User: The target is an acyltransferase from Bacillota.

Target sequence: MSAVGIILEDGVMIGPHVTLLTVNHDLKDLQIIKCKPVTIKKEAWIGANVTILPGVTVGEGAVVGSASVVTKDVAAHTVVAGNPAKVIKMIV

Starting minibinder sequence: GLPKLYIRAFNKLEKEFKKYKKYNPKHVKRAKKIVEKNPDSELLFELMQILIDFFASNKKDYRELKKVFRKIKREVRREERRERRKKRR

Modelled complex:
């Protein structure tokens, strides 16, 4: 098992049934496991039933809509939603 | 205008939130600031949904909050259309 972790900064809100994945398989060799940390920066909001893929950073003050699958980094102060999550709006 | 409409909508939902042990006014205050600065009904509804999921402790609480939320959404959309029509005149 990898020592790769999950980093949650102050003020993060995480809804129920959120899955933070830090392990993935190599697409060329499914026996190889890749471990990449998930970081959720200060004051980010993660809705219910969200899945966050390995290696993703969710930026400060970002909002991830419920039931989203986050496959890429989320910029600070943005709202994303969907599967895969797409930017809906920048917030101030 | 729309920010005031959205804050009034949040106030209505917050009255229900206060009945629950998990209620935390800090989270509601933050959500209100976000929609006040970023008047968007879909953002409003996403934040409300997140807060409902956070404050509800069980299926009964969730169902009760969702009933109020559905009513608030309908009212906001109706009033939002009225506000948009007024500005076009």
């Amino acid at each position: 098992m990898s020592a790769v972790g999950i980093i949650l900064e102050d003020g993060v809100m995480i809804g129920p049934h959120v899955t933070l994945l830090t392990v993935n398989h190599d697409l060329k060799d499914l026996q190889i496991i890749k471990c990449k940390p998930v970081t959720i920066k200060k004051e980010a909001w993660i809705g219910a039933n969200v899945t966050i893929l390995p290696g993703v950073t969710v930026g400060e003050g970002a909002v991830v809509g419920s039931a989203s699958v986050v496959t890429k980094d989320v910029a600070a102060h943005t709202v994303v939603a969907g599967n895969p999550a797409k930017v809906i709006k920048m917030i101030v | 205008g729309l920010p005031k409409l959205y804050i009034r909508a949040f106030n209505k939902l917050e009255k229900e939130f206060k009945k629950y042990k998990k209620y935390n006014p800090k989270h509601v205050k933050r959500a209100k600031k976000i929609v006040e600065k970023n008047p968007d009904s879909e953002l409003l509804f996403e934040l409300m949904q997140i807060l409902i999921d956070f404050f509800a402790s069980n299926k009964k609480d969730y169902r009760e909050l969702k009933k109020v939320f559905r009513k608030i959404k309908r009212e906001v959309r109706r009033e939002e259309r009225r506000e948009r029509r007024k500005k076009r005149r």

All structures and binding outcomes here are predicted rather than measured.

In the first round, does the binder's Ile50Val variant retain less affinity for the target than the starting design?

Model: No, it is predicted to hold far more, and it becomes the working design. Both side chains, on binder helix 3, rest against target Trp45 and Gly47, but valine is one carbon smaller. That may let the binder settle better: its His27 now reaches target Trp45, its Ile34 meets target Ile91, and its Arg30 hydrogen-bonds to the backbone of target Gly61. Some packing against target Glu43 and Pro16 is lost.

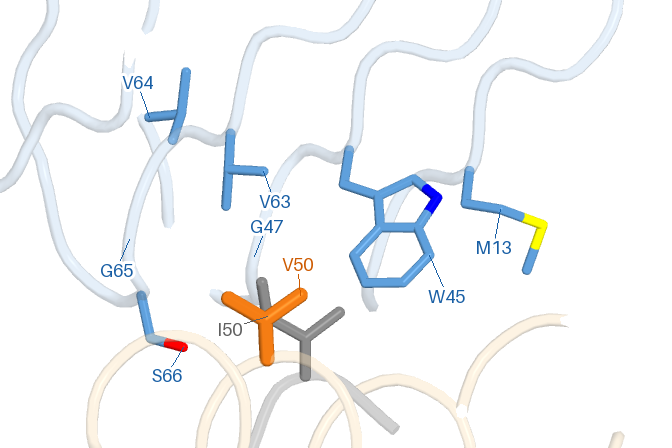
Ile50Val is shown with the old side chain in gray, the new one in orange, and target residues including Trp45 and Gly47 in blue. Each close-up shows one of several predicted models, with close polar atoms joined by dashes; the discussion ignores those that don't recur across predictions.

User: Does Leu47Ile bring about stronger binding than that of the working design?

Model: No, predicted binding is about the same, so leucine stays. On helix 3, it lies against target Trp45 and Val63. Isoleucine, which branches closer to the backbone, only grazes that tryptophan, and binder Asn38 loses its hydrogen bond to the backbone of target Val92. Both losses appear tolerable.

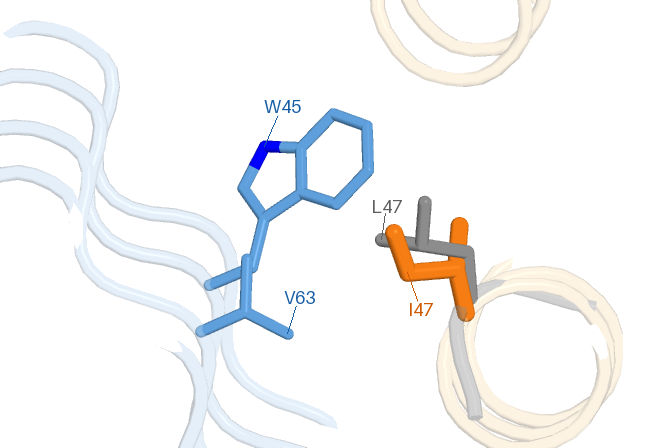
Leu47Ile is shown beside target Trp45 and Val63.

User: Does Phe54Leu reduce the binder's affinity for the target?

Model: Yes, predicted affinity falls sharply. The phenylalanine on helix 3 covers target Met13, Ile14, Gly15 and Trp45, while leucine reaches only the methionine. Binder Asp53 also loses its hydrogen bond to the backbone of target Ala48. A new salt bridge between binder Arg30 and target Glu43 apparently cannot make up for losing the broad, flat ring.

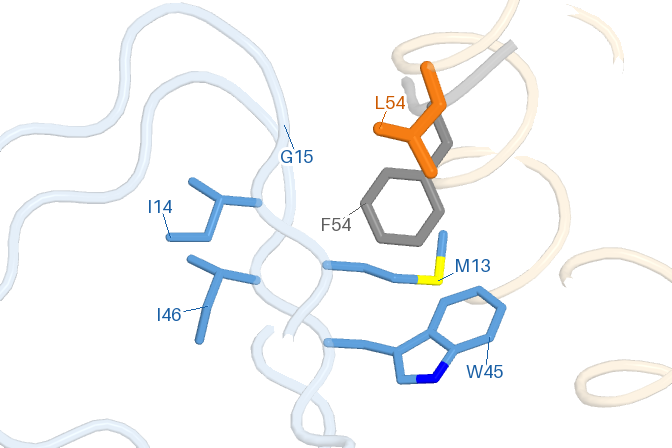
Phe54Leu is shown with target Met13, Ile14, Gly15 and Trp45.

User: Is Val50Trp likely to strengthen binding?

Model: No, it is predicted to weaken it greatly. Tryptophan keeps contact with target Trp45, reaches Met13 and hydrogen-bonds to the target's Ile46 backbone, but leaves Gly47. The contacts that binder His27, Arg30 and Ile34 gain with valine disappear, suggesting that the bulky ring shifts how helix 2 sits on the target.

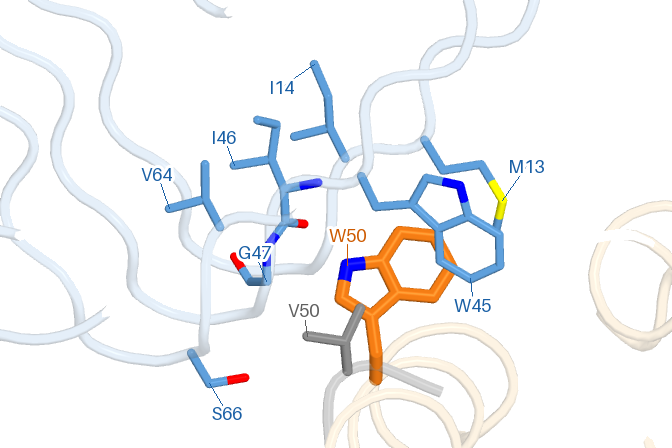
Val50Trp is shown with target Met13, Trp45, Ile46 and Gly47.

User: Does the Asp53Asn variant retain less affinity than the working design?

Model: Yes, it is predicted to retain far less. The aspartate on helix 3 hydrogen-bonds to target Ser66 and the backbone of target Ala48. Asparagine touches target Pro16 and Ala48 but makes neither bond, and binder Val50 loses contact with target Gly47. The two side chains are similar in size, so the site probably favors a carboxylate, with two oxygens that accept hydrogen bonds.

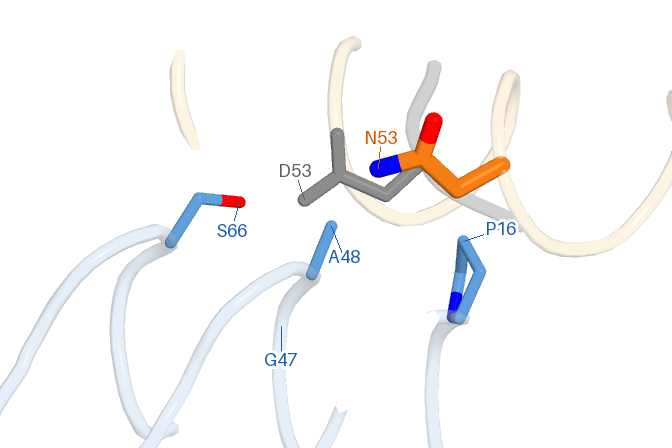
Asp53Asn is shown with target Pro16, Gly47, Ala48 and Ser66.

User: Does Asp53Ser bring about stronger binding?

Model: No, modelled binding weakens. Serine still touches target Ala48, but the hydrogen bonds to that residue and to target Ser66 are gone. No other contacts change, which points to those bonds as the cause. Serine's hydroxyl may sit too close to its own backbone to replace them.

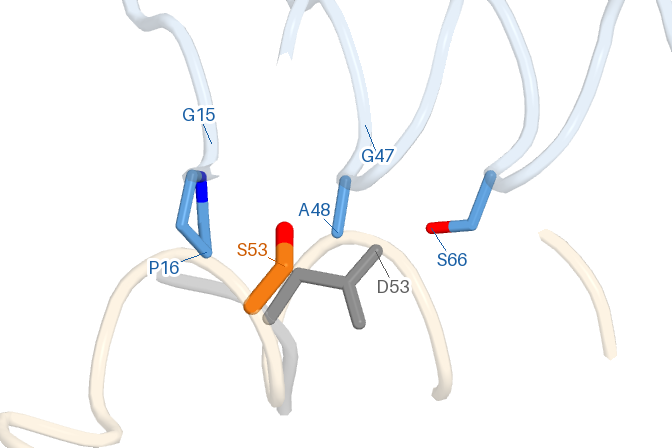
Asp53Ser is shown near target Ala48 and Ser66.

User: Does Leu47Met reduce the binder's affinity?

Model: Yes, computed affinity decreases. Methionine meets target Trp45 and Val63 just as leucine does, but binder Ala31 parts from target Trp45, and binder Asn38 and Leu43 part from target Ile91. Although that asparagine picks up target Lys89, the longer, more flexible side chain may disturb the surrounding fit.

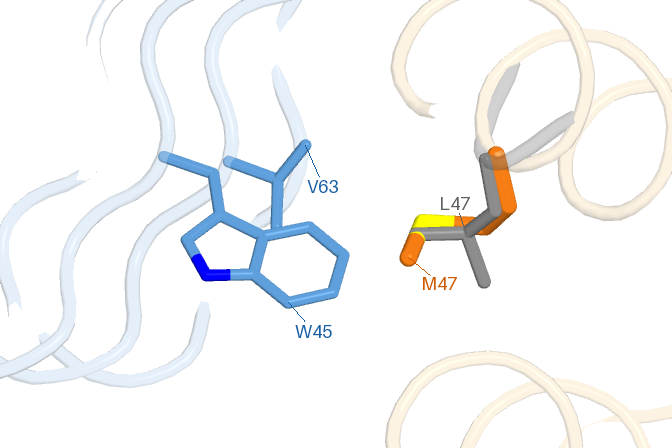
Leu47Met is shown beside target Trp45 and Val63.

User: Is Phe54Tyr likely to strengthen binding?

Model: No, much weaker binding is expected. Tyrosine stays on target Met13 and Ile14 but loses Gly15 and Trp45, and binder Asp53 again loses its bond to the target's Ala48 backbone. Only a hydroxyl is added, so this patch may lack the room or the hydrogen-bonding partner that the group needs.

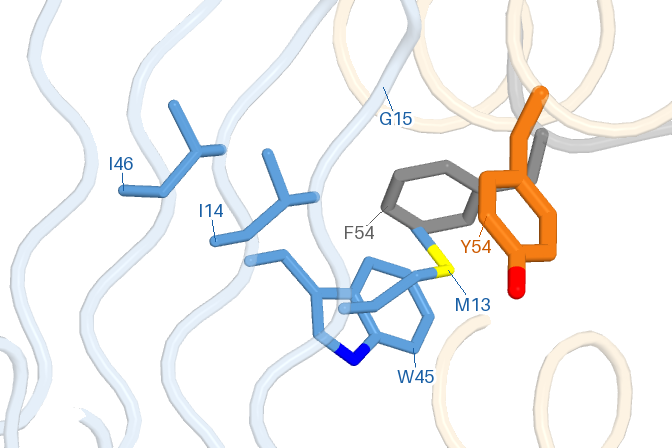
Phe54Tyr is shown with target Met13, Ile14, Gly15 and Trp45.

User: In the next round, does the Glu46Thr variant retain less affinity than the working design?

Model: No, it is predicted to hold more, and the working design becomes Glu46Thr/Ile50Val. Both residues, on helix 3, lie against target Ile88, and the only contact change is the loss of the bond from binder Asn38 to target Val92. The contacts therefore do not explain the gain, though a small, uncharged side chain may be easier to accommodate beside a nonpolar isoleucine.

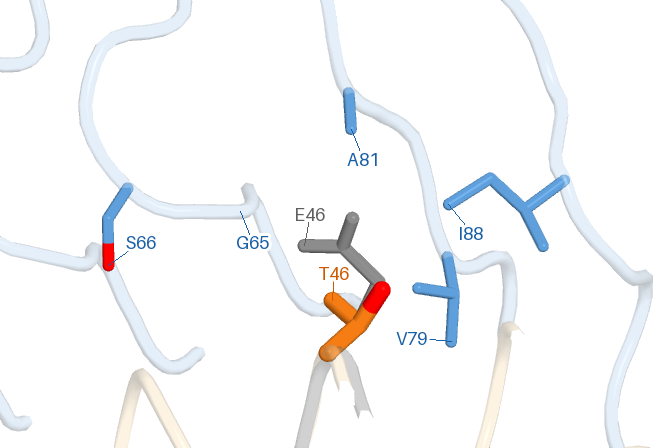
Glu46Thr is shown with target Ser66, Val79, Ala81 and Ile88.

User: Does Asp53Val bring about stronger binding than that of this working design?

Model: No, predicted binding weakens greatly. Valine keeps the contact with target Ala48, but its hydrocarbon side chain cannot hydrogen-bond to that residue's backbone or to target Ser66. It probably covers polar groups without giving them a partner.

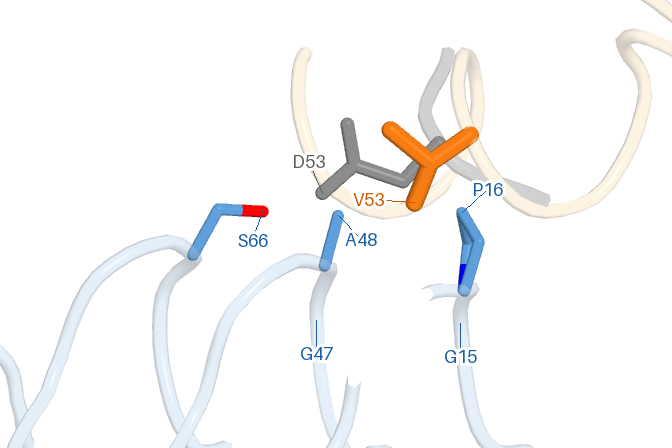
Asp53Val is shown near target Ala48 and Ser66.

User: With Thr46 now in the binder, does Leu47Ile reduce affinity?

Model: No, predicted affinity is again steady, and leucine is kept. Isoleucine once more trades packing against target Trp45 and Val63 for a light touch on the tryptophan. This time binder Asn38 gains its bond to the target's Val92 backbone. That bond comes or goes without changing the outcome, so it seems to matter little.

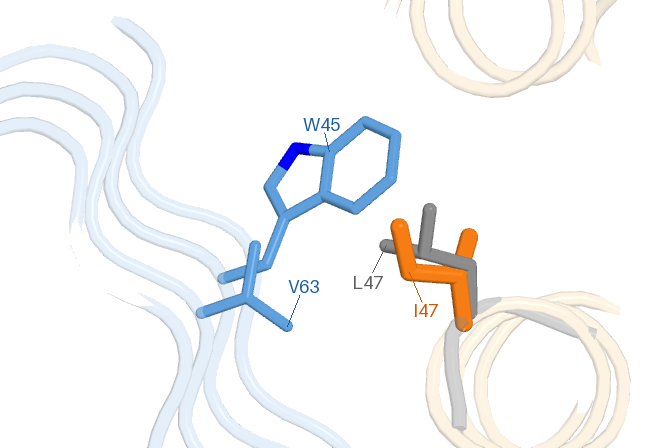
Leu47Ile is shown with target Trp45 and Val63.

User: Is Glu42Asp likely to strengthen binding?

Model: No, it is predicted to be neutral, so glutamate stays. On helix 3, it leans on target Ile88, which the shorter aspartate scarcely reaches. The charge is preserved, and the lost packing appears to contribute little.

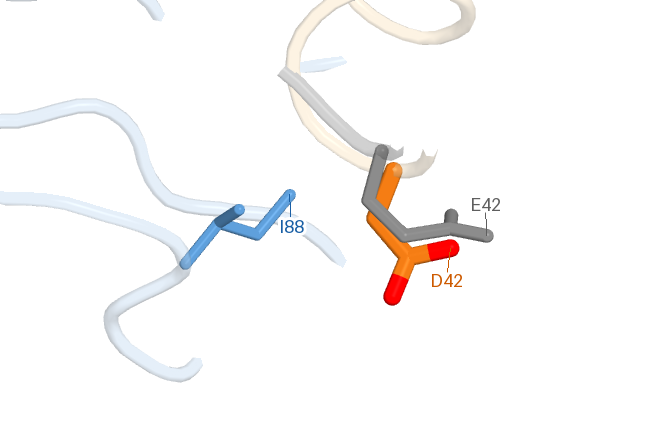
Glu42Asp is shown beside target Ile88.

User: Does the Gln49Ser variant retain less affinity than the working design?

Model: No, it is predicted to retain about the same, and it is not carried forward. The glutamine on helix 3 only brushes target Ser66, whereas serine hydrogen-bonds to it. A new hydrogen bond need not bring a gain, perhaps because both partners must give up bonds to water to form it.

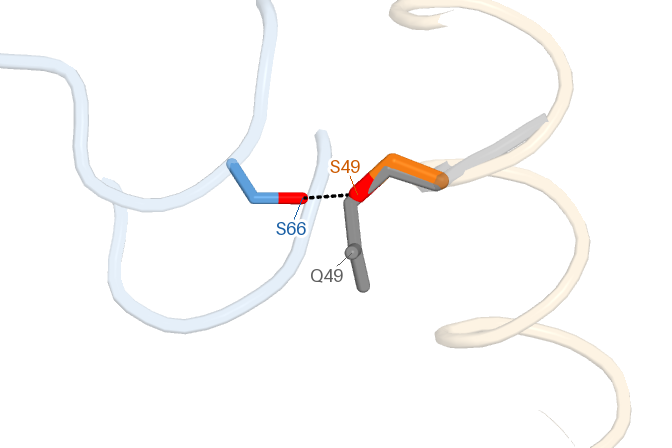
Gln49Ser is shown beside target Ser66.

User: Does Arg30Asn bring about stronger binding?

Model: No, modelled binding weakens. From helix 2, arginine lies against target Trp45 and hydrogen-bonds to the backbones of target Glu43 and Gly61. Asparagine makes neither bond and hardly meets the tryptophan. It can donate hydrogen bonds too, but is probably too short to span this gap.

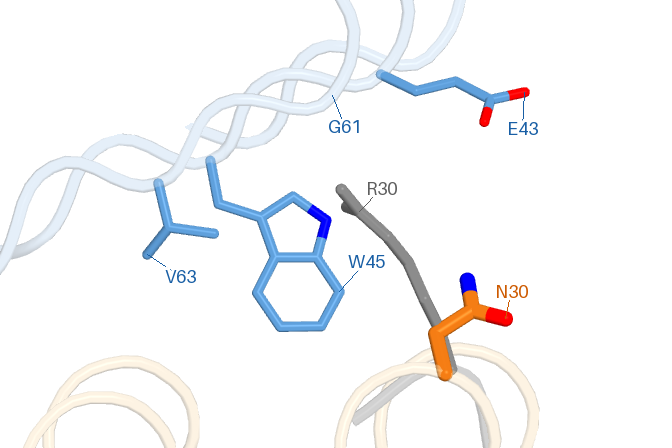
Arg30Asn is shown with target Glu43, Trp45 and Gly61.

User: Does Val50Ile reduce the binder's affinity?

Model: Yes, computed affinity drops steeply. The restored isoleucine touches target Gly65 instead of Trp45 and Gly47, and binder Thr46 loses contact with target Ile88. This agrees with the first round: whether binder position 46 is glutamate or threonine, one extra carbon at position 50 seems to spoil the fit.

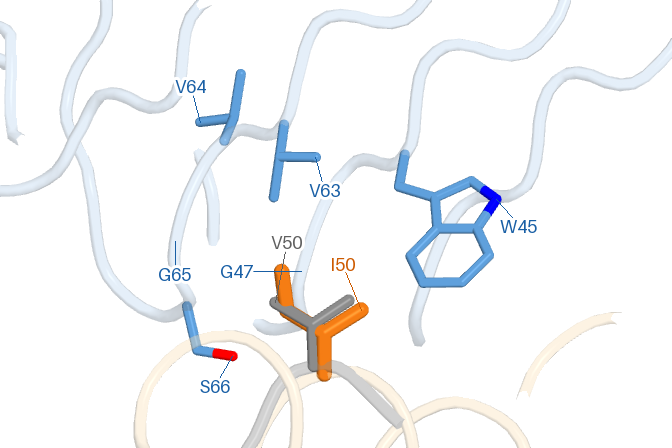
Val50Ile is shown with target Trp45, Gly47 and Gly65.

User: Is Phe54Trp likely to strengthen binding?

Model: No, it is expected to weaken it greatly. Tryptophan keeps target Met13 and Trp45 and adds a hydrogen bond to the target's Ile46 backbone, but gives up target Ile14 and Gly15. Binder Val50 also comes away from target Trp45. The larger ring system probably cannot lie where phenylalanine does.

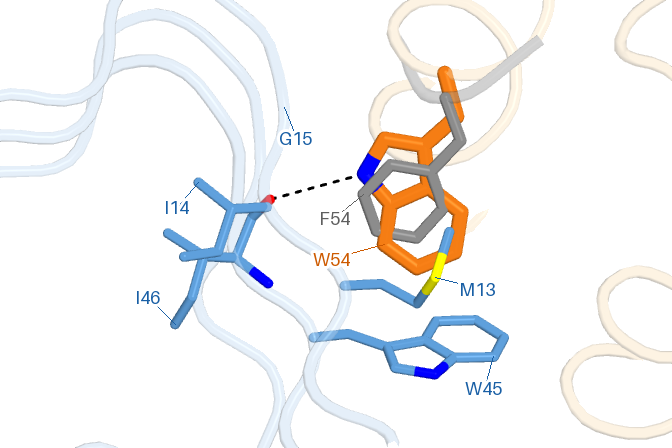
Phe54Trp is shown with target Met13, Ile14, Gly15, Trp45 and Ile46.

User: Does the Ile34Val variant retain less affinity than the working design?

Model: No, predicted affinity is about the same, and isoleucine stays. Either side chain reaches from helix 2 to target Ile91, and with valine, binder Asn38 regains its bond to target Val92. The same trimming that matters so much at binder position 50 has little effect here, suggesting a more forgiving site.

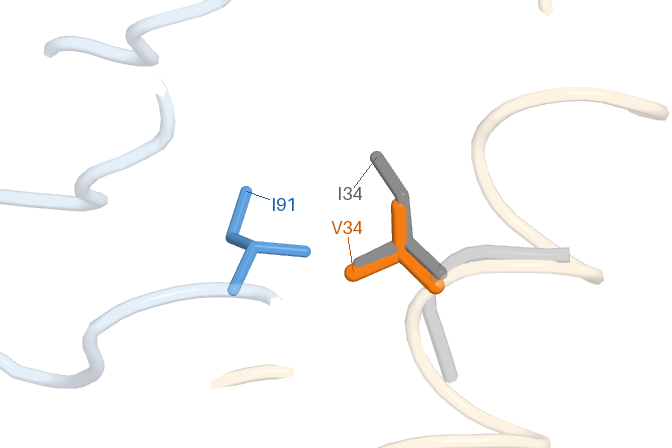
Ile34Val is shown beside target Ile91.

User: Does Glu42Tyr bring about stronger binding?

Model: No, predicted binding roughly matches the working design, which is unchanged. Tyrosine rests against target Ile88 as glutamate does, and binder Phe54 adds a contact with target Ile46. Along with Glu42Asp, this suggests that neither size nor charge is critical at binder position 42.

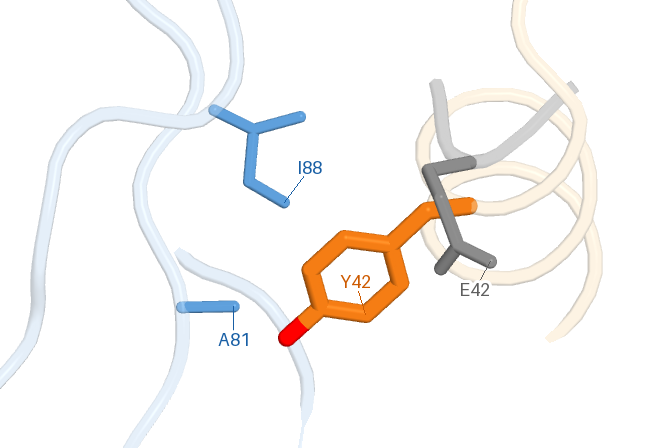
Glu42Tyr is shown with target Ala81 and Ile88.

User: Does Val50His reduce the binder's affinity?

Model: Yes, a large decrease is predicted. Histidine keeps the contacts with target Trp45 and Gly47 and adds a hydrogen bond to the target's Val64 backbone. But as with Val50Trp, binder His27, Arg30 and Ile34 lose their respective contacts with target Trp45, Gly61 and Ile91, while the arginine bonds to the backbone of target Gly11 instead. The ring seems to gain a local bond at the expense of the wider fit.

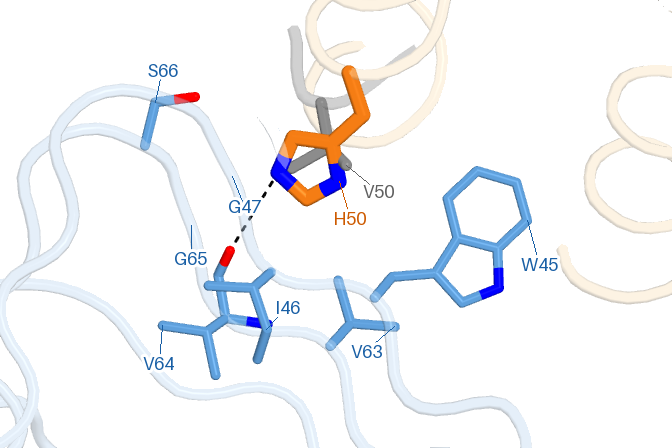
Val50His is shown with target Trp45, Gly47 and Val64.

User: Which design comes out best overall?

Model: The best is Glu46Thr/Ile50Val. It is predicted to bind far better than the starting design, and its interface is modelled with confidence.

Final sequence: GLPKLYIRAFNKLEKEFKKYKKYNPKHVKRAKKIVEKNPDSELLFTLMQVLIDFFASNKKDYRELKKVFRKIKREVRREERRERRKKRR

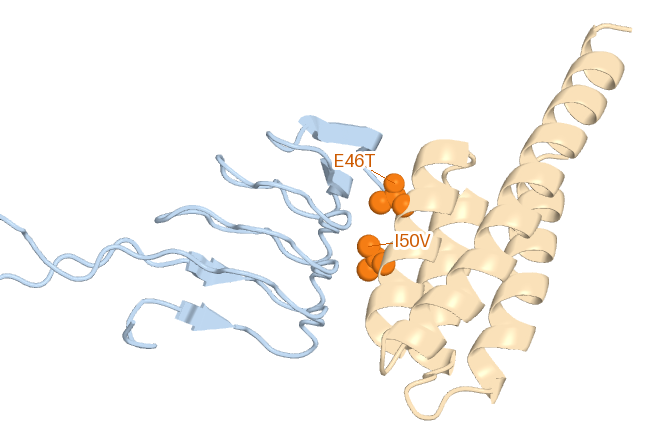
The whole complex is shown with the target in pale blue, the binder in pale orange, and the Glu46Thr/Ile50Val side chains as orange spheres.

User: What does this target want from a binder?

Model: The predictions favor a close, largely nonpolar fit around target Trp45, made by binder His27, Arg30 and Ala31 on helix 2 and Leu47, Val50, Leu51 and Phe54 on helix 3.

Of the binder positions tried, three are especially selective. Position 50 favors a small valine against target Trp45 and Gly47, and the larger isoleucine, histidine and tryptophan all fare far worse. Position 54 favors phenylalanine, the only residue tried that spans target Met13, Ile14, Gly15 and Trp45. Position 53 favors aspartate, whose hydrogen bonds to target Ala48 and Ser66 are not reproduced by asparagine, serine or valine.

Around that core, the predictions favor a long arginine over asparagine at binder position 30, to reach the backbones of target Glu43 and Gly61, and threonine over glutamate at position 46, beside target Ile88. Binder position 47 accepts leucine or isoleucine but does worse with methionine, while positions 34, 42 and 49 tolerate the replacements tried.

The predictions argue against adding bulk at the center, shrinking the phenylalanine or removing the hydrogen bonds of the aspartate and arginine. They also favor keeping the overall fit over gaining a single bond, since Val50Trp, Val50His and Phe54Trp each add one to the target backbone and are each predicted to bind far more weakly.